User: The target is a bacterial type II toxin-antitoxin system toxin of the RelE/ParE family, with this sequence: MIKSFRDQETQKVFSRQRSRKLPPDIQQVAYRKLRMLSNAQTLADLRIPPANRLEKLAGDRAGQYSIRINDQWRICFEWHDGGAYKVEIVDYH

The starting binder is this nanobody: EVQLVESGGGVVQPGGSLRLSCVASRITVSERLMAWYRQTPGNQRDWLATIYRNGYTYYADSVKGRFTVSRDNAKNTVYLQMNSLRPEDTALYYCRDGDDGYWGQGTLVTVSS

Computed backbone of the complex, before any changes:
Amino acid sequence: MIKSFRDQETQKVFSRQRSRKLPPDIQQVAYRKLRMLSNAQTLADLRIPPANRLEKLAGDRAGQYSIRINDQWRICFEWHDGGAYKVEIVDYH
Amino acid sequence: EVQLVESGGGVVQPGGSLRLSCVASRITVSERLMAWYRQTPGNQRDWLATIYRNGYTYYADSVKGRFTVSRDNAKNTVYLQMNSLRPEDTALYYCRDGDDGYWGQGTLVTVSS
């Protein structure tokens, strides 16, 4: 379950509202991945499909995880209490 | 021992339909993330579809709109309904328990005229 968003644009995408700030070509896939995140009961649920490339982040994002939208874009989040927090669509160029 | 047994594969013409079954023993499918994969010779197993414990389903783009994953908890069975089959869907089809990673032995689907 998604418990909070880090930004308004990610919240818009999850609410099926178009974001004018995010690329239009990623928003449908991002919505599907946010739905996966919302329906996961454990962090391990996100290992499937393998294309999610579930990753524990390091450095300035230590304490976060990510799943991929594509080779460049990711959804980053914190995971605790059976839920996702501070969920954010991030440009990972 | 845990067993997943796939069935329902066969030979079908392009545009046809098949329904695959995965009967589980020693695990309860409604308590697990369950998934379908397929494999062609010399390639990795490709993920196709997932059914979450809460019944939410998710599909690979290559099969979305053509394939449907479902389950019957009373029969401890997961299904894959395959419609509008194409020659490129020819493969060995597997179900997988996503929690512990058990695999079935697979059921062969051949799509040819």

Where do they meet?

Expert: The target site comprises helix residues Q28, V29, R32, R35, M36, N39, D45 and P50, and loop residues A40, Q41, I48 and P49. Numbering is sequential along each chain, without an antibody scheme. The binder's CDR2 covers the stretch from R32 to Q41 and reaches D45, L33 in CDR1 rests against D45 and I48, and framework W47 lies against the two prolines. All structures and binding effects here are computed, not measured.

User: What do Y52W and Y58D do to the starting binder?

Expert: Together they are predicted to be strongly deleterious. In CDR2, Y52 lies against the target's M36 and N39, and Y58 against R32, M36 and P49. The variant cannot be placed reliably, so its contacts are unknown. Aspartate might seem to suit R32, but it gives up a ring beside nonpolar M36. Either substitution could be responsible.

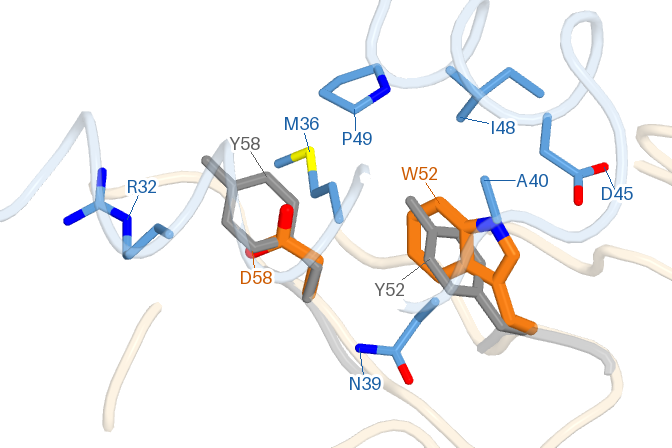
Y52W and Y58D laid onto the earlier pose near R32, M36 and N39, with old side chains gray, new ones orange and target residues blue. In every panel, a dashed line is a polar contact in that particular model; only those that persist from model to model count as bonds in the text.

User: What about L33F with G98S?

Expert: This design is far inferior to the start by the score. L33 contacts the target's D45 and I48, while G98 in CDR3 just grazes I48. No dependable pose emerges. Both side chains grow, so crowding near I48 is a possible cause.

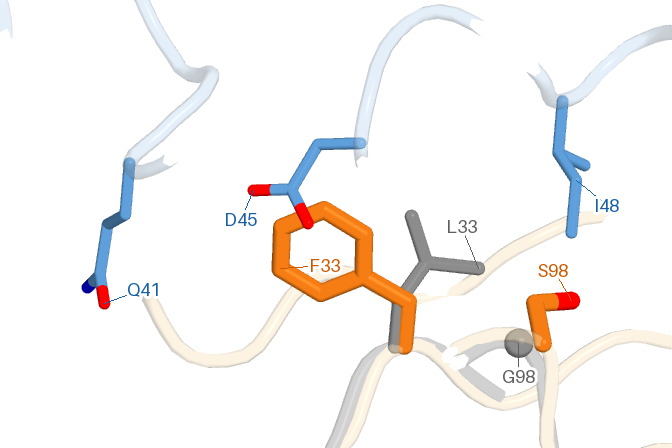
L33F and G98S laid onto the earlier pose beside target Q41, D45 and I48.

User: And R96F alone?

Expert: It is predicted to be damaging, so the start remains the running best. R96, in CDR3, has no consistent target contact, and the phenylalanine variant has no trustworthy pose. The contacts do not explain the loss.

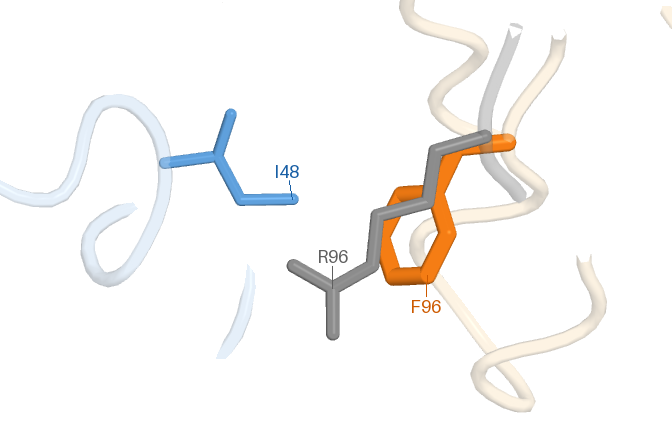
R96F near target I48.

User: How does N54T fare?

Expert: N54T is predicted to be beneficial and becomes the running best. Like the asparagine, threonine at this CDR2 position hydrogen-bonds to the target's N39, perhaps with less flexibility to give up. Elsewhere, the binder's R96 gains contact with I48, while R53 loses its salt bridge to D45 and Y58 leaves P49. That mixed exchange offers no clear cause.

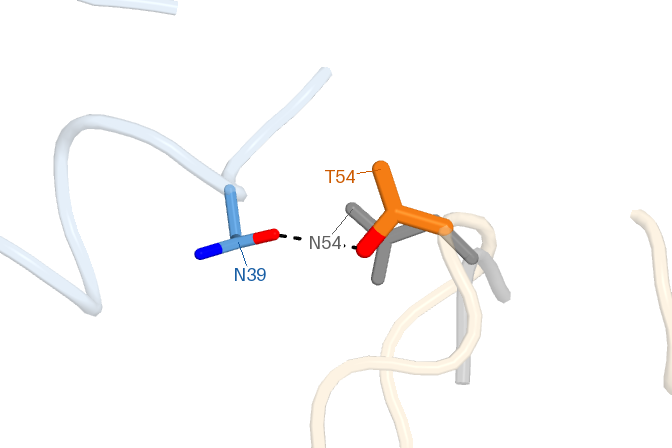
N54T beside target N39.

User: What if Y52W and R53K are added to that?

Expert: The pair is predicted to be highly damaging. Y52 contacts the target's M36 and N39, R53 contacts Q41, and the variant's placement is uncertain. Both designs with W52 fare badly, hinting that tryptophan is too large, but neither tests it alone.

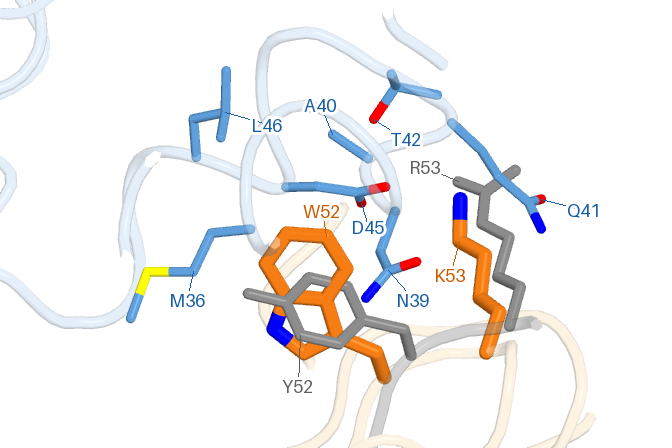
Y52W and R53K near target M36, N39, Q41 and D45.

User: What happens with Y56A and Y58I?

Expert: This design is superior by the score, and both CDR2 substitutions carry forward. Y56 lies against the target's R35 and N39, whereas alanine only brushes N39. Y58 contacts M36 and hydrogen-bonds to R32; isoleucine gives up that bond but nestles against R32, R35 and M36, whose nonpolar stretches suit it.

The binder's W47 now reaches M36, and the T57 backbone hydrogen-bonds to R35. Its K64 is no longer close to the like-charged R32, though R96 loosens from I48. Removing two rings may let CDR2 sit closer to the helix, but the credit belongs to the pair.

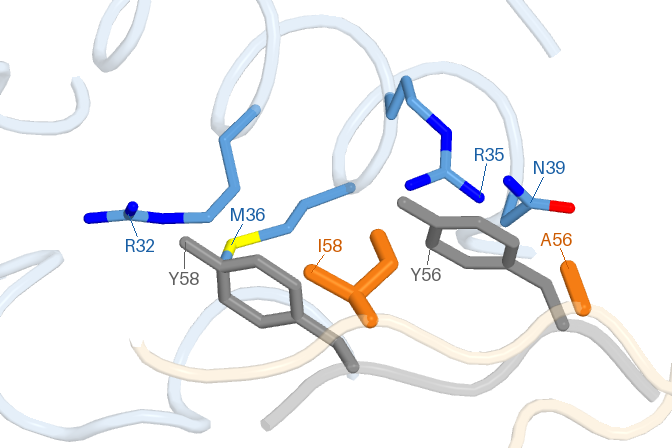
Y56A and Y58I beside target R32, R35, M36 and N39.

User: What about R96F now, together with G101D?

Expert: The combination is predicted to be advantageous and becomes the running best. R96 only skims the target's I48, while phenylalanine settles against it, a good hydrophobic match. Position 101, also in CDR3, has no lasting target contact before or after. Since R96F alone is damaging in the starting binder, the gain may depend on the altered CDR2, on G101D, or on both.

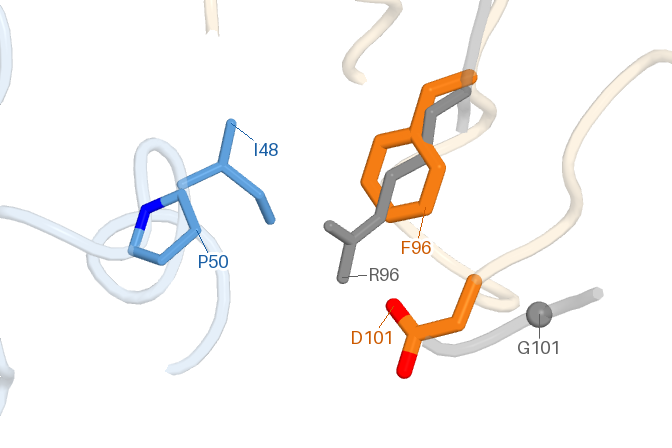
R96F and G101D with target I48 and P50.

User: How do R53G and Y59R compare with that?

Expert: They are far inferior by the score. In the running best, R53 lies against the target's Q41 and again forms a salt bridge with D45. Glycine loses the bridge and hardly reaches Q41. Position 59 in CDR2 grazes R32 either way, though arginine brings a like charge. The lost bridge is a plausible cause, but is not isolated.

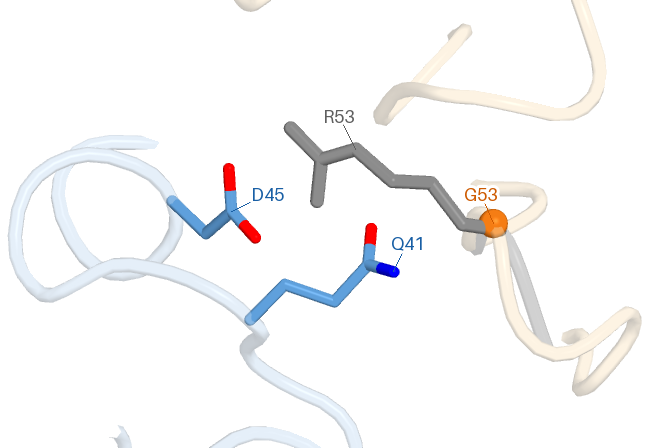
R53G beside target Q41 and D45.

User: And T54Y with G98Y?

Expert: These are predicted to be severely deleterious. T54 hydrogen-bonds to the target's N39 and G98 sits at the edge of I48. With no credible pose for the variant, it is only a guess that one or both rings lack room.

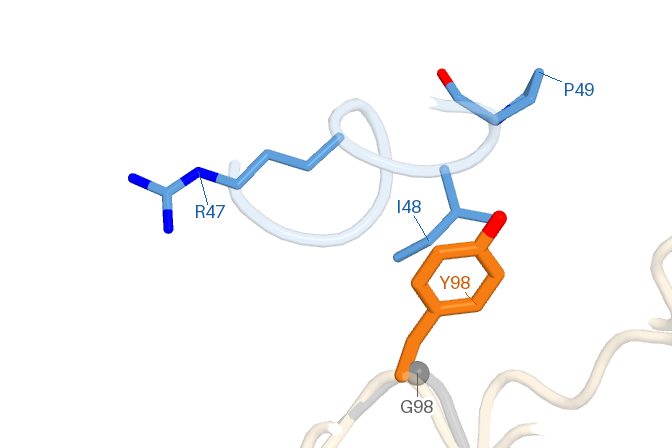
G98Y laid onto the earlier pose near target R47, I48 and P49.

User: What do A35N and F96L do?

Expert: They are predicted to be neutral, and the running best stays. In CDR1, asparagine at 35 makes fuller contact with the target's I48 than alanine does, while leucine at 96 makes less than phenylalanine. The two effects may cancel.

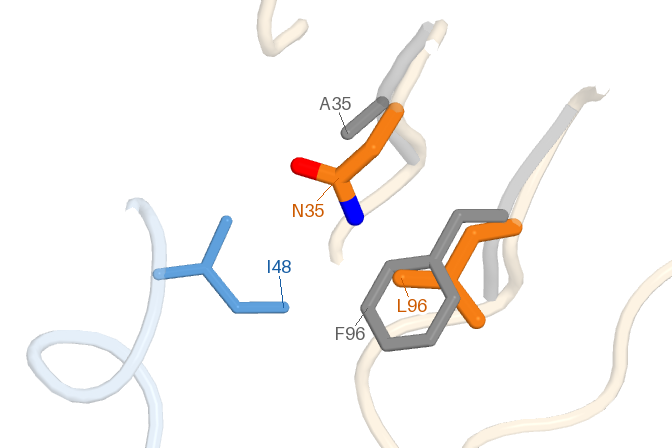
A35N and F96L around target I48.

User: How about T50Q and G98L?

Expert: The prediction is that they are very damaging. T50 in CDR2 and G98 both touch the target's I48 only lightly, and the variant has no reliable pose. Light contact need not mean that there is space for a longer side chain.

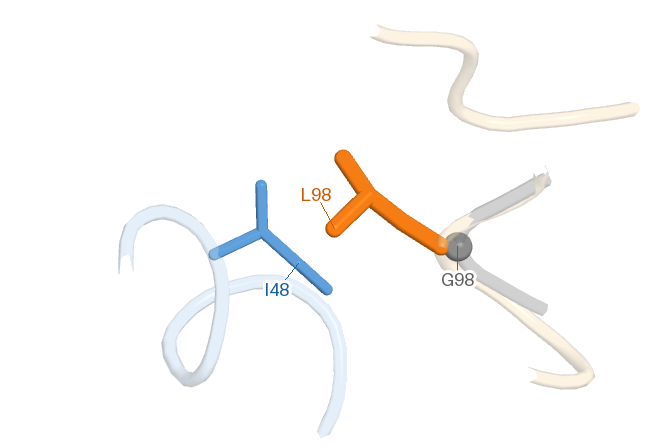
G98L laid onto the earlier pose beside target I48.

User: What if F96L is paired with G98V?

Expert: By the score, that design is much inferior. Valine gains contact with the target's I48, but L96 loses steady contact with the target and the binder's L33 also leaves I48. F96L is tolerated alongside A35N, which casts suspicion on valine, although N35 may be compensating in that design.

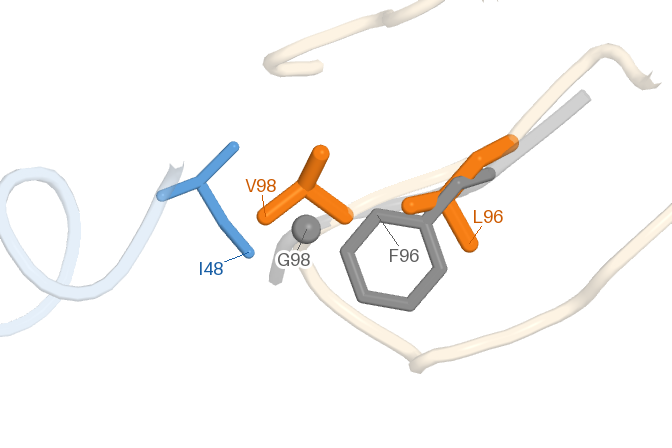
F96L and G98V around target I48.

User: And L33A with R53I?

Expert: Both together are predicted to be strongly deleterious. Alanine keeps only a trace of leucine's contact with the target's D45 and I48. Isoleucine still meets Q41 but has no charge to pair with D45, and the binder's Y52 loses M36. Several contacts weaken at once, so neither substitution can take sole blame.

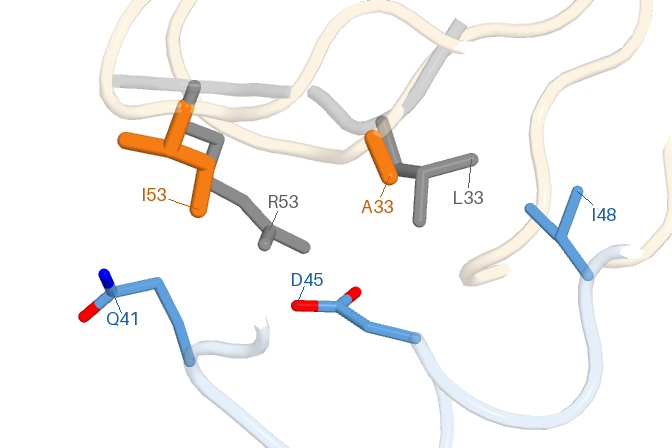
L33A and R53I near target Q41, D45 and I48.

User: What happens if the tyrosines return, with A56Y and I58Y?

Expert: The reversal is predicted to be highly damaging. Y56 regains the target's R35 and N39, and Y58 trades R35 for P49. The binder's W47 gains P50 but loses M36, L33 loses I48, Y37 loses P50, and K64 again approaches the like-charged R32. The rings make contacts of their own, apparently at the expense of the wider fit.

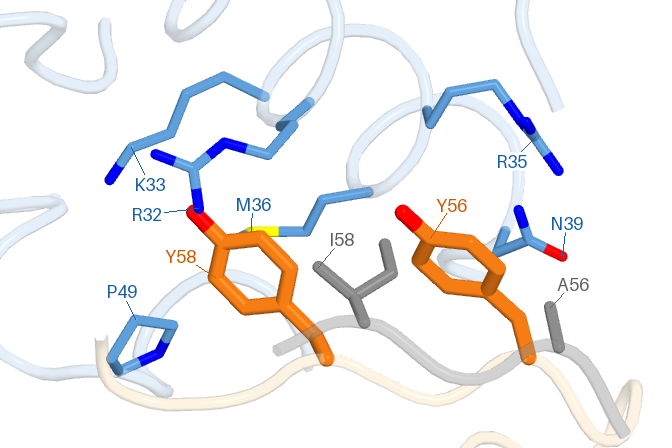
A56Y and I58Y beside target R32, R35, M36, N39 and P49.

User: What does Y52I do alone?

Expert: It is far inferior by the score. Tyrosine spans the target's M36 and N39, and the isoleucine variant cannot be positioned with confidence. Hydrophobicity alone seems insufficient here; tyrosine's flat shape, reach or hydroxyl may matter.

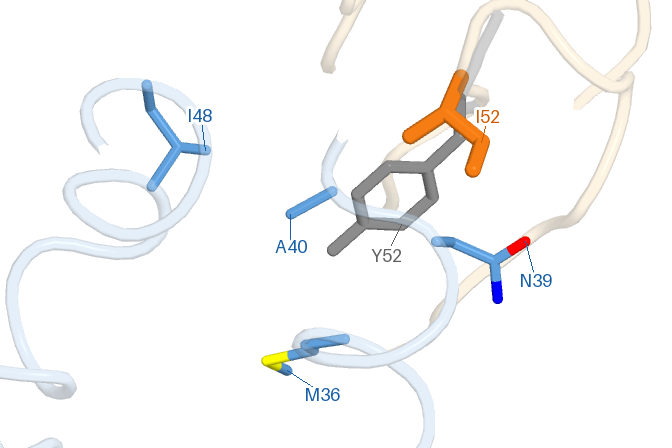
Y52I laid onto the earlier pose near target M36, N39, A40 and I48.

User: And T57N?

Expert: T57N is predicted to be tolerated, with no real gain, so it is not kept. Both residues hydrogen-bond to the target's R35 through the CDR2 backbone, which probably explains why the side chain makes little difference.

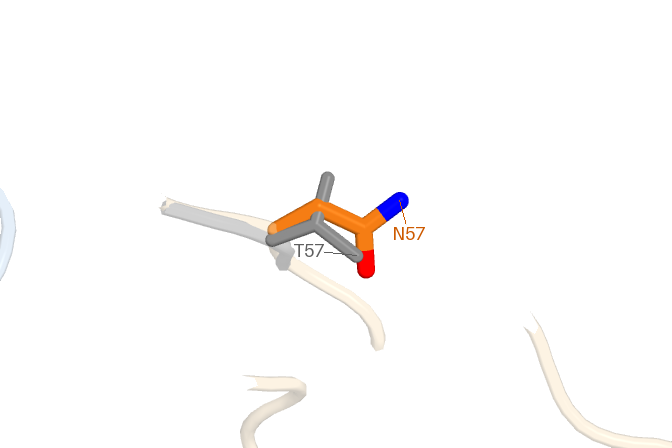
T57N, with no target residue close enough to be drawn.

User: How does R53F fare?

Expert: A severely deleterious effect is predicted. Arginine contacts the target's Q41 and pairs with D45, while the phenylalanine variant has no dependable pose. A ring cannot supply that salt bridge. Charge may not be the whole story, since the design with lysine here also fares badly, albeit alongside Y52W.

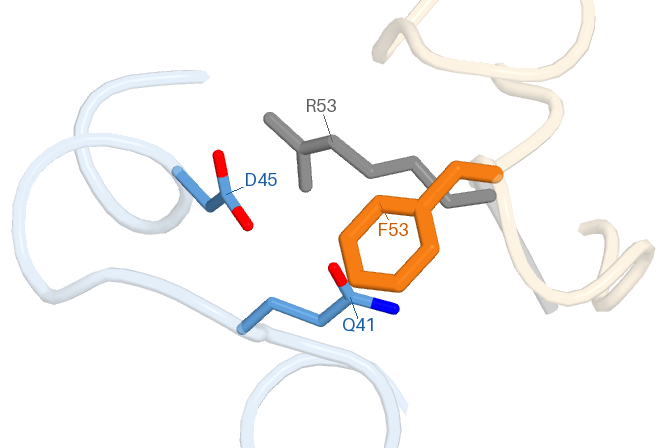
R53F laid onto the earlier pose beside target Q41 and D45.

User: What about A56K?

Expert: It is predicted to be very damaging. Alanine just brushes the target's R35 and N39, and the lysine variant's placement is unresolved. A long, positive side chain could both crowd the helix and repel R35.

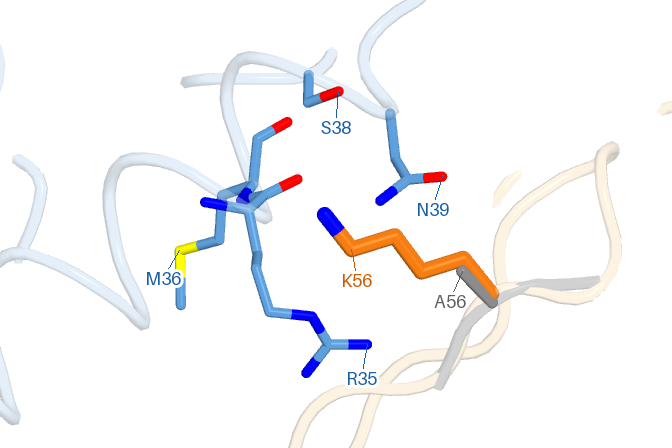
A56K laid onto the earlier pose near target R35, M36, S38 and N39.

User: And Y52F with G98P?

Expert: This design is greatly inferior by the score. Phenylalanine keeps tyrosine's contacts with the target's M36 and N39, and proline makes closer contact with I48 than glycine, but the binder's R53 loses its salt bridge to D45. The missing hydroxyl or a stiffer CDR3 could be responsible.

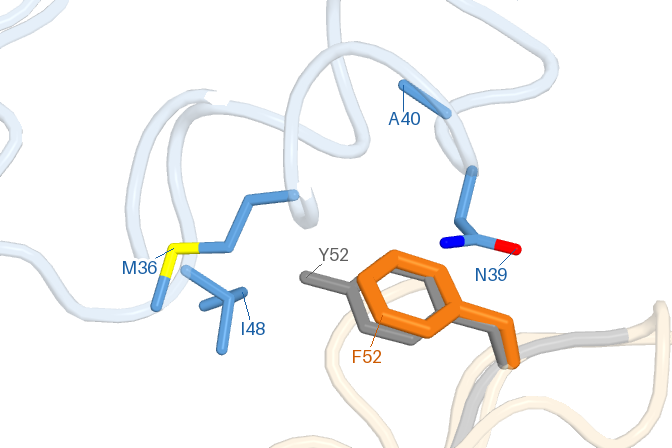
Y52F near target M36, N39, A40 and I48.

User: Which design is best overall?

Expert: The one carrying N54T, Y56A, Y58I, R96F and G101D is far superior to the start by the score, and its interface is predicted with confidence. Its sequence is: EVQLVESGGGVVQPGGSLRLSCVASRITVSERLMAWYRQTPGNQRDWLATIYRTGATIYADSVKGRFTVSRDNAKNTVYLQMNSLRPEDTALYYCFDGDDDYWGQGTLVTVSS

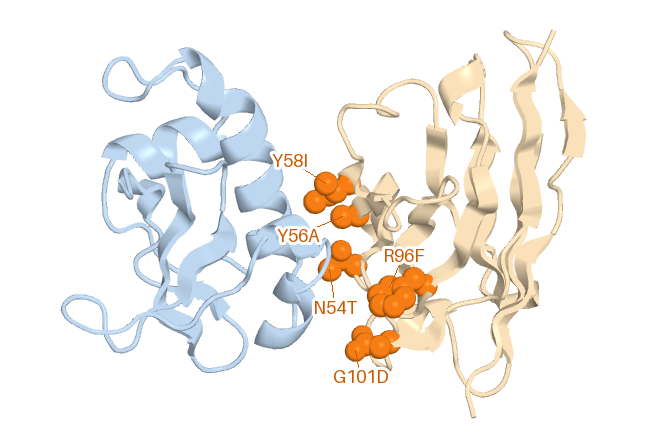
The final complex, with the target pale blue, the binder pale orange and side chains that differ from the start as orange spheres.

User: What does this target want from a binder?

Expert: Along the target's R32 to N39 helix, the predictions favor tyrosine at binder position 52, threonine at 54 to hydrogen-bond with N39, and small A56 paired with aliphatic I58. Position 57 holds R35 through its backbone, and framework D61 pairs with R32. Beyond the helix, they favor arginine at 53 for Q41 and D45, and a hydrophobic cover of L33 and F96 on I48, with F96 helping only in combination. Framework W47 covers M36 and P49, and Y37 meets P50. The binder's D99 remains near the like-charged D45, and no design tests changing it.

The predictions argue against replacing Y52 or R53, placing lysine at 56, or restoring both tyrosines at 56 and 58. Glycine looks safest at 98, since every design that replaces it fares far worse, though always with a second substitution.